The surface covered by this binder is a stretch of beta strand on a response regulator receiver protein from Sediminispirochaeta, together with neighboring loops and helices. It mixes aromatic and aliphatic side chains with charged ones, most of them acidic.

Target sequence: MLKVFFVDDDTSILNSFRRLLQYYRKQFDFSFFNNGNDAVASDIVPDVLITDAMMPGLSGMDLISLLKERIPGLITIILSGEVGASFPDELGIDYFLEKPCDVEDIIDILEKYEA

The binder is a nanobody (VHH), which starts as: QVQLQESGGGLVQAGGSLRLSCAASERSISNFSMGWFRQGPGKEREFAAAIRAIKDSTYYADSVKGRFTISRDNDKNTVYLQMNSLKPDDTAVYYCAAIRNVSVSSLYSPSSYAYWGQGTQVTVSS

The structures and effects on binding described here come from a structure prediction model, so they are presumably sensible estimates, but none has been measured. Residues are numbered sequentially along each chain, without an antibody numbering scheme.

At the start, the nanobody's CDR3 loop lies along the target strand from Phe96 to Glu98, CDR2 faces the target helix bearing Asp105, Asp108 and Glu111, and CDR1 reaches target Tyr95 and Lys112. Each round makes substitutions in the template, the best nanobody so far, and is judged against it.

Round 1. What does the charge reversal Lys55Asp in CDR2 do?

Result. Predicted affinity is lower, and the template stays. Binder Lys55 forms salt bridges with target Asp108 and Glu111, whereas the aspartate variant cannot be placed reliably on the target. A carboxylate here would presumably be repelled by the same acids that attract lysine.

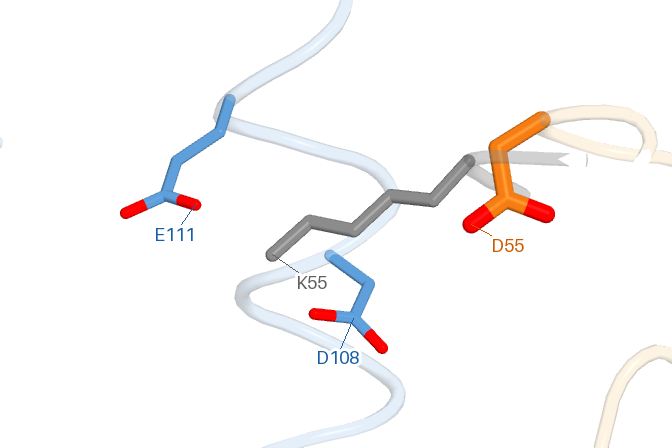
Lys55Asp beside target Asp108 and Glu111, with the old side chain gray, the new one orange and target residues blue, as in all close-ups. The close-ups each come from a single predicted structure, whose polar contacts are dashed; some don't hold up in repeat predictions, and the text doesn't count them.

Round 2. How does the design respond to Val102Ala in CDR3?

Result. The modelled interface is about as good as before, and valine is retained. Alanine keeps the backbone hydrogen bond to target Phe96 but loses valine's contact with target Leu97. Main-chain pairing needs no particular side chain, which may explain the tolerance for a smaller one.

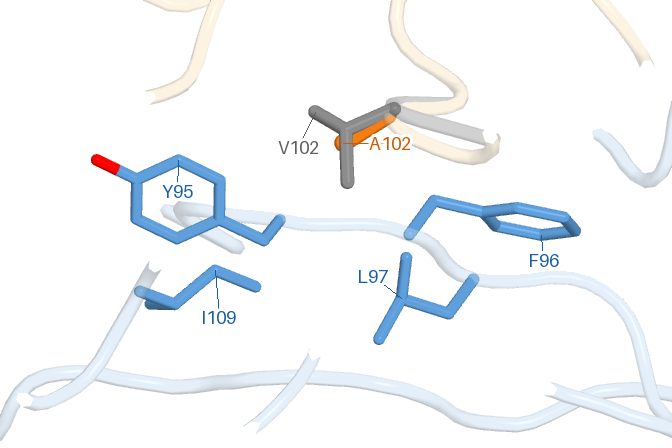
Val102Ala with target Tyr95, Phe96, Leu97 and Ile109.

Round 3. What follows from Arg52Leu in CDR2?

Result. The calculation disfavors it, so arginine stays. Binder Arg52 makes a salt bridge with target Asp105, and with leucine the model finds no dependable binding arrangement. A shorter, uncharged side chain is probably a poor partner for this acidic helix.

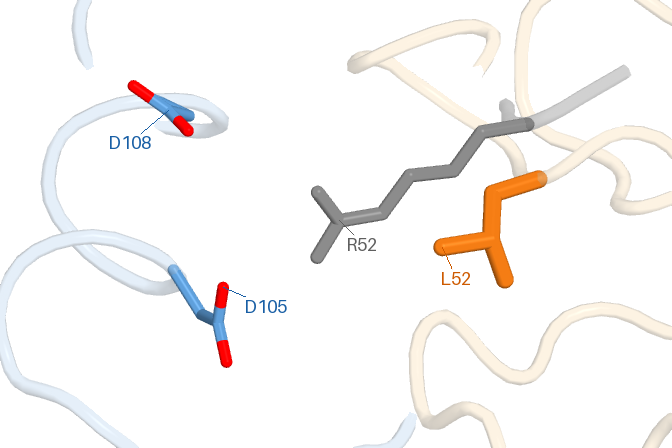
Arg52Leu near target Asp105 and Asp108.

Round 4. Arg100Lys exchanges one positive residue for another in CDR3. What is the effect?

Result. The modelled interface improves, and Lys100 enters the template. Lysine gives up arginine's salt bridge to target Asp89 and its packing against target Phe96, keeps the hydrogen bond to the target Ile93 backbone, and adds a main-chain bond with Phe96. Elsewhere, binder Asn31 shifts its hydrogen bond from target Tyr95 to the target Asp94 backbone. The slimmer lysine may let CDR3 pair more closely with the strand.

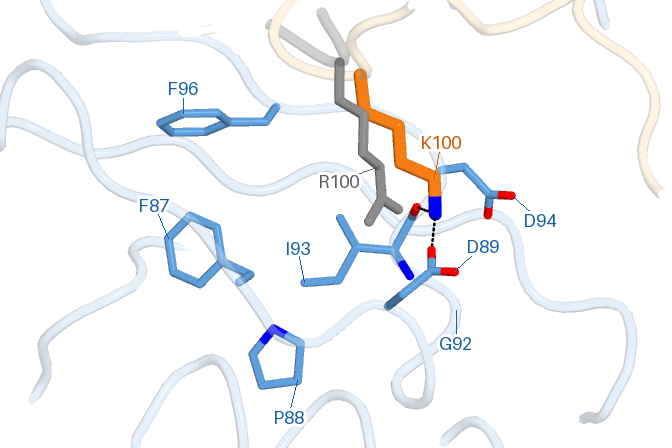
Arg100Lys among target Asp89, Ile93, Asp94 and Phe96.

Round 5. What happens with Asn101Tyr, one position along CDR3?

Result. By the model, this variant is less likely to bind, and it is set aside. Asparagine touches target Phe96 and hydrogen-bonds to target Glu98. Tyrosine keeps the Phe96 contact and reaches the target loop, lying against Val83 and Gly84 and bonding to the Glu82 backbone, but it drops the bond to Glu98. That loss may outweigh the new contacts in this template, though the cause is uncertain.

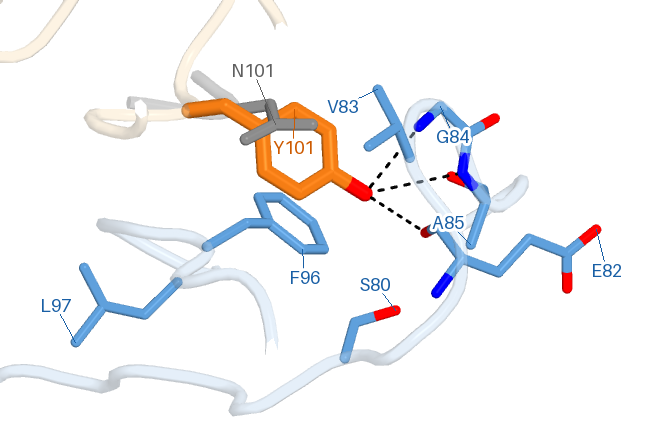
Asn101Tyr with target Glu82, Val83, Gly84 and Phe96.

Round 6. How does Ser111Glu, farther along CDR3, fare?

Result. Predicted affinity is essentially unchanged, and the template keeps serine. Neither residue makes a lasting contact with the target, so the added charge probably sits too far away to matter.

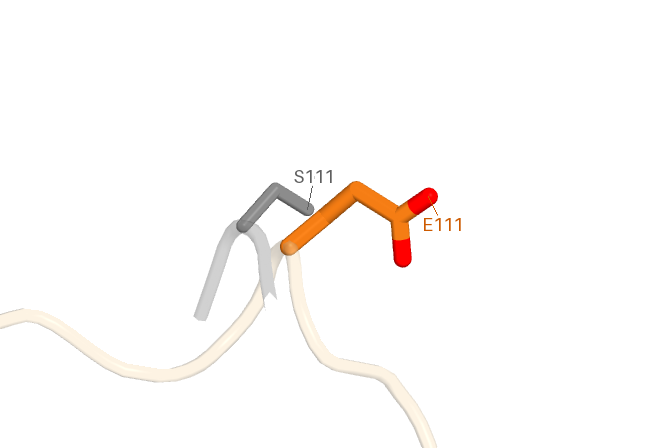
Ser111Glu, with no target residue close enough to draw.

Round 7. What comes of Ser30Tyr/Lys100Arg/Asn101Arg/Val102Phe, in CDR1 and CDR3?

Result. The calculation strongly disfavors the set, and none of it is kept. In the template, the backbone of binder Ser30 bonds to target Lys112, while binder residues 100 to 102 engage target Phe96, Leu97 and Glu98. The variant has no trustworthy placement. Larger side chains may crowd the strand pairing, and round 4 is also undone, but no single substitution can be blamed.

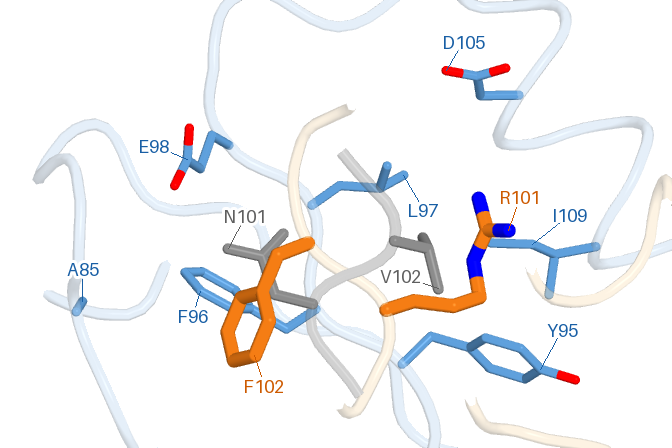
Asn101Arg and Val102Phe, overlaid on the earlier design's pose, near target Tyr95, Phe96, Leu97 and Glu98.

Round 8. What comes of Ile99Thr/Asn101Tyr/Ser106Ala/Ser109Arg, all in CDR3?

Result. Predicted affinity is much higher, and all four substitutions join the template. Binder Arg109 forms a salt bridge with target Glu98 and rests against target Val83, where serine had no stable contact. Binder Tyr101 trades asparagine's hydrogen bond to Glu98 for one to the target Ala85 backbone, and lies against target Phe96 and Glu98. Binder Ala106 loses serine's bond to Glu98 and only grazes it, while binder position 99 makes no persistent contact either way.

Tyrosine alone was disfavored in round 5, so context matters. Arg109 may take over the pairing with Glu98, but its share of the gain is not isolated.

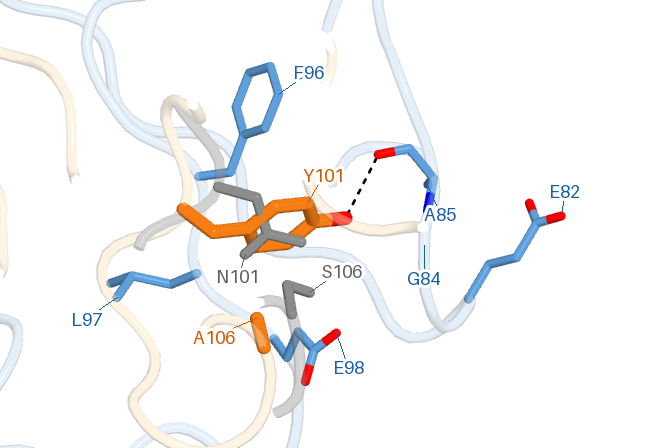
Asn101Tyr and Ser106Ala with target Ala85, Phe96, Leu97 and Glu98.

Round 9. Tyr115Gly removes a ring at the end of CDR3. What does the model make of it?

Result. The variant is about equally likely to bind, by the model, and tyrosine remains. Its hydrogen bond to target Asp89 disappears with glycine, but binder Lys100 gains a salt bridge to that same aspartate, which may compensate.

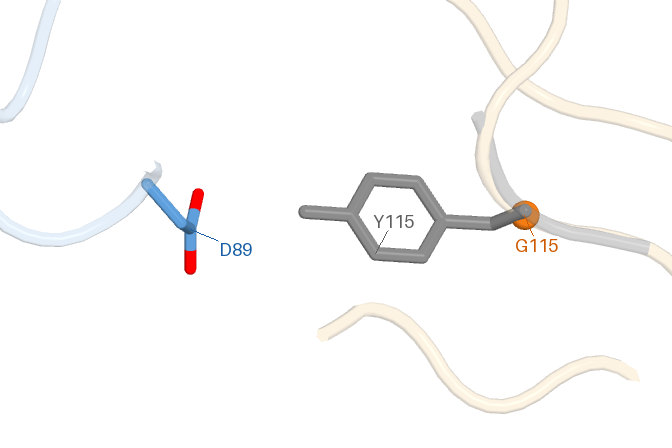
Tyr115Gly beside target Asp89.

Round 10. How does Asn31Asp/Ile54Leu/Tyr101Pro/Ser105Asp, spanning all three CDRs, compare?

Result. Predicted affinity is far lower, leaving the template as it is. Binder Asn31 hydrogen-bonds to target Tyr95 and Lys112, binder Ile54 sits between strand and helix, and binder Tyr101 and Ser105 both meet target Glu98. The model cannot settle on a position for the variant. Plausibly the binder's new Asp105 repels Glu98 and proline distorts the paired backbone, but these effects cannot be separated.

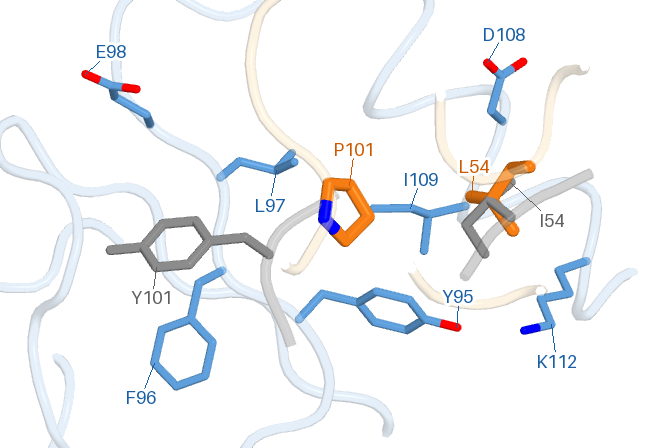
Tyr101Pro and Ile54Leu with target Tyr95, Phe96, Glu98, Ile109 and Lys112.

Round 11. What is the effect of Ile54Val, which trims one carbon from CDR2?

Result. The calculation favors it, and Val54 is carried forward. Valine touches the same target residues as isoleucine: Tyr95, Asp108, Ile109 and Lys112. Its neighbors gain, with binder Arg52 now leaning on Asp108 and the backbone of binder Ala53 bonding to Lys112. The smaller side chain seems to let the loop settle nearer the helix.

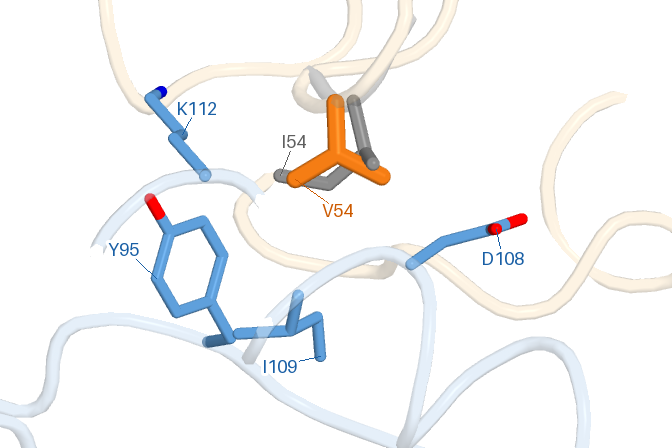
Ile54Val among target Tyr95, Asp108, Ile109 and Lys112.

Round 12. What does Ser103Arg in CDR3 do?

Result. The modelled interface deteriorates sharply, so serine stays. Serine lies against target Glu98 and bonds to its backbone. Arginine instead bonds to the target Pro100 backbone and forms a salt bridge with target Asp102. Meanwhile binder Ser105 loses its bond to Glu98, and binder Tyr101 switches its bond from target Ala85 to Gly84. The new salt bridge apparently comes at the expense of the loop's fit.

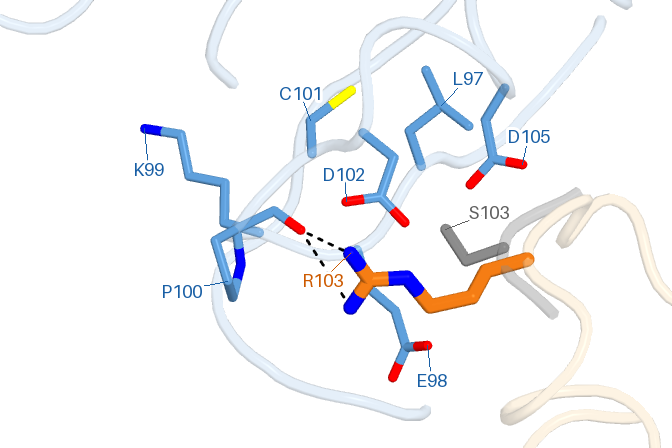
Ser103Arg near target Glu98, Pro100 and Asp102.

Round 13. How does Tyr101Met in CDR3 fare?

Result. The calculation has no real preference, and the template keeps tyrosine. Methionine covers target Phe96, Leu97 and Glu98 as the ring does, although the bond to the target Ala85 backbone goes, as does the one from binder Ser105 to Glu98. In this template, packing may matter more than tyrosine's hydrogen bond.

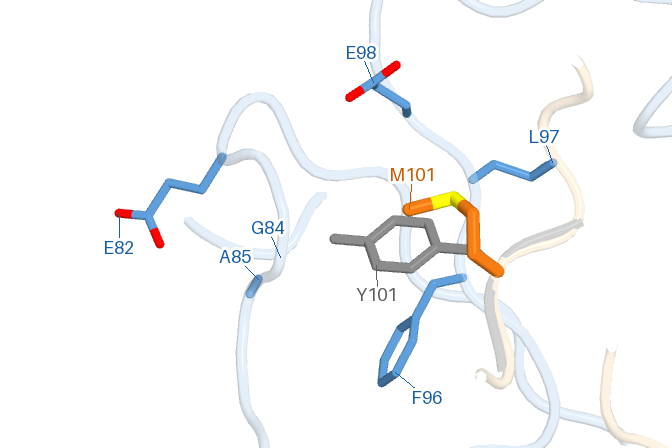
Tyr101Met with target Ala85, Phe96, Leu97 and Glu98.

Round 14. What follows from Arg52Trp/Lys100Phe/Val102Tyr/Ser103His, in CDR2 and CDR3?

Result. By the model, the variant is far less likely to bind, and it is dropped. The template residues provide salt bridges to target Asp105 and Asp108 and hydrogen bonds to the target backbone at Phe96 and Glu98. With rings at all four positions, no convincing complex emerges. Lost positive charge and added bulk are both plausible causes.

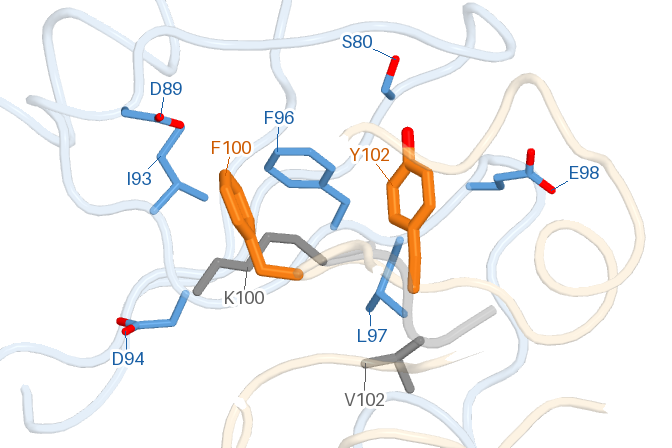
Val102Tyr and Lys100Phe, overlaid on the earlier design's pose, near target Asp89, Ile93, Phe96 and Leu97.

Round 15. What about Lys55Arg/Lys100Trp/Ser105Lys/Arg109Tyr, in the same two loops?

Result. The modelled interface deteriorates greatly, and the template stands. Binder Arg55 still pairs with the target helix acids, and binder Trp100 preserves lysine's contacts with target Phe96. However, binder Lys105 and Tyr109 have no stable hold on the target, so their predecessors' hydrogen bond and salt bridge to target Glu98 vanish. This is a likely contributor, though untested on its own.

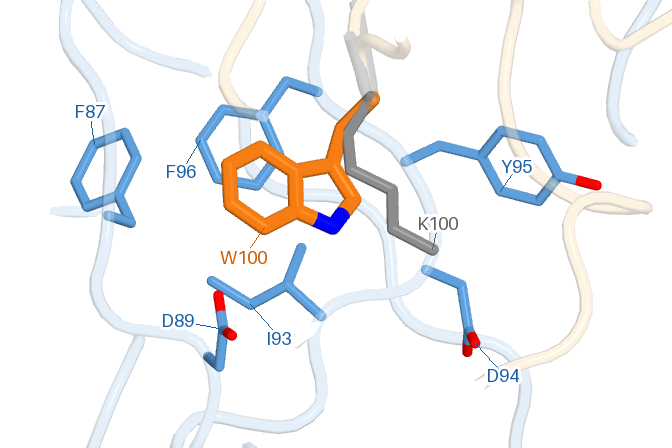
Lys100Trp among target Asp89, Ile93, Tyr95 and Phe96.

Round 16. How does the design respond to Val102Met in CDR3?

Result. Predicted affinity is lower, and valine is kept. Methionine maintains the backbone bond with target Phe96 and the contacts with target Tyr95 and Ile109, but loses target Leu97. Binder Arg52 and Ala53 also lose packing against the target. Since alanine was tolerated in an earlier template, the problem is probably extra length disturbing CDR2, more than the missing Leu97 contact.

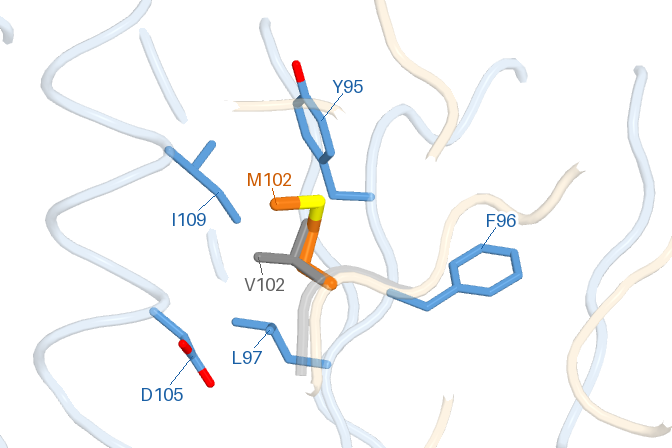
Val102Met with target Tyr95, Phe96, Leu97 and Ile109.

Round 17. What happens with Val54Ile/Lys55Gly/Lys100Arg/Tyr101Asn, in CDR2 and CDR3?

Result. This combination is heavily disfavored by the calculation and is not adopted. Binder Ile54 lacks valine's contacts with target Tyr95 and Lys112, and Gly55 gives up the salt bridge to target Glu111. Binder Arg100 regains its salt bridge with target Asp89, while binder Asn101 bonds to target Glu98 in place of Ala85. Undoing earlier gains while removing a charge that faces the helix probably adds up, in unknown proportions.

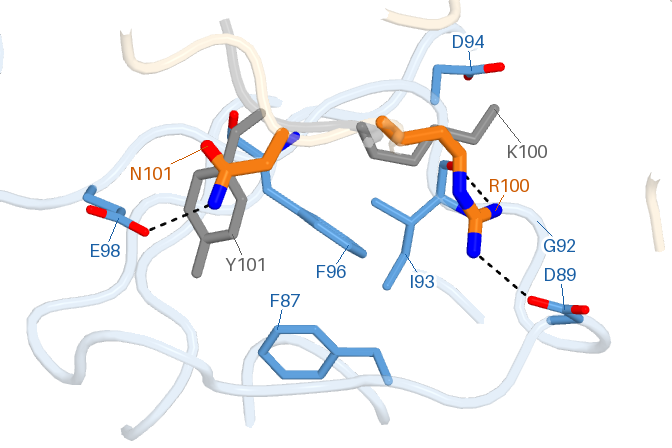
Lys100Arg and Tyr101Asn with target Asp89, Ile93, Phe96 and Glu98.

Round 18. What is the effect of Arg52Tyr in CDR2?

Result. Predicted affinity is much lower, so arginine remains. Its salt bridges to target Asp105 and Asp108 give way to a hydrogen bond from tyrosine to Asp105, and binder Lys55 shifts its salt bridge from target Glu111 to Asp108. Together with leucine in round 3, this suggests that the position needs positive charge.

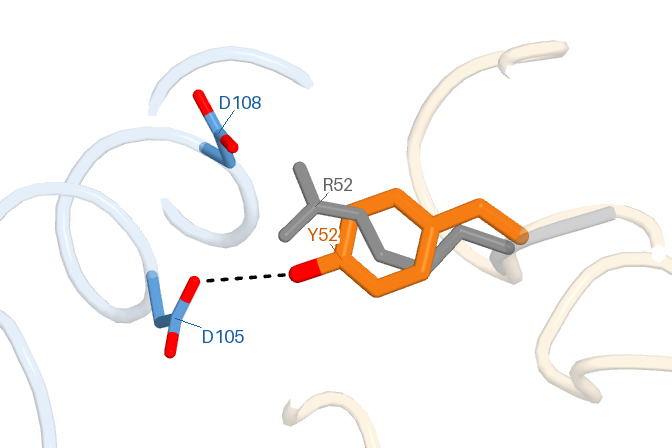
Arg52Tyr near target Asp105 and Asp108.

The best design overall is the template from round 11, carrying Ile54Val/Ile99Thr/Arg100Lys/Asn101Tyr/Ser106Ala/Ser109Arg. The calculation favors it strongly over the start and models its interface with confidence.

Final sequence: QVQLQESGGGLVQAGGSLRLSCAASERSISNFSMGWFRQGPGKEREFAAAIRAVKDSTYYADSVKGRFTISRDNDKNTVYLQMNSLKPDDTAVYYCAATKYVSVSALYRPSSYAYWGQGTQVTVSS

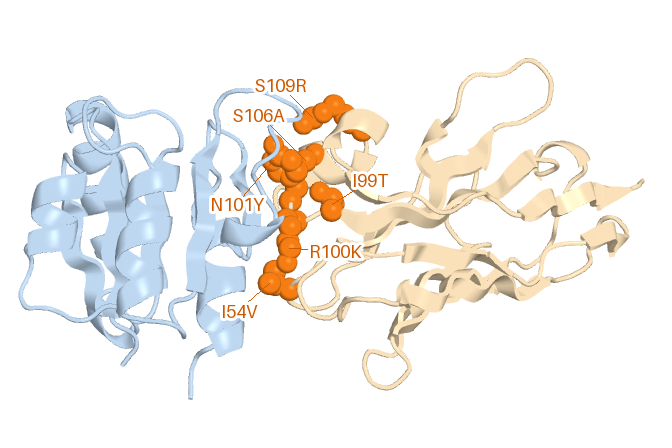
The whole final complex, with the target pale blue, the binder pale orange and side chains that differ from the start as orange spheres.

The predictions favor a binder that pairs its CDR3 backbone with target Phe96 and supplies positive charge to the acids on either side. Along the strand, they prefer lysine to arginine at binder position 100, accept tyrosine or methionine at 101 in the remodelled loop, and favor compact residues at 102 and 103. Target Glu98 is best surrounded by binder Ser103, Ser105 and Arg109, although the evidence for the last two comes from combined substitutions. Against the helix, the model favors binder Arg52 and Lys55 for target Asp105, Asp108 and Glu111, with a small hydrophobic valine at binder position 54. Binder positions 111 and 115 tolerate the changes tried.

The predictions argue against an uncharged residue at binder position 52, an acid at 55, and long or bulky side chains at 102 and 103, even when one of them offers a new salt bridge.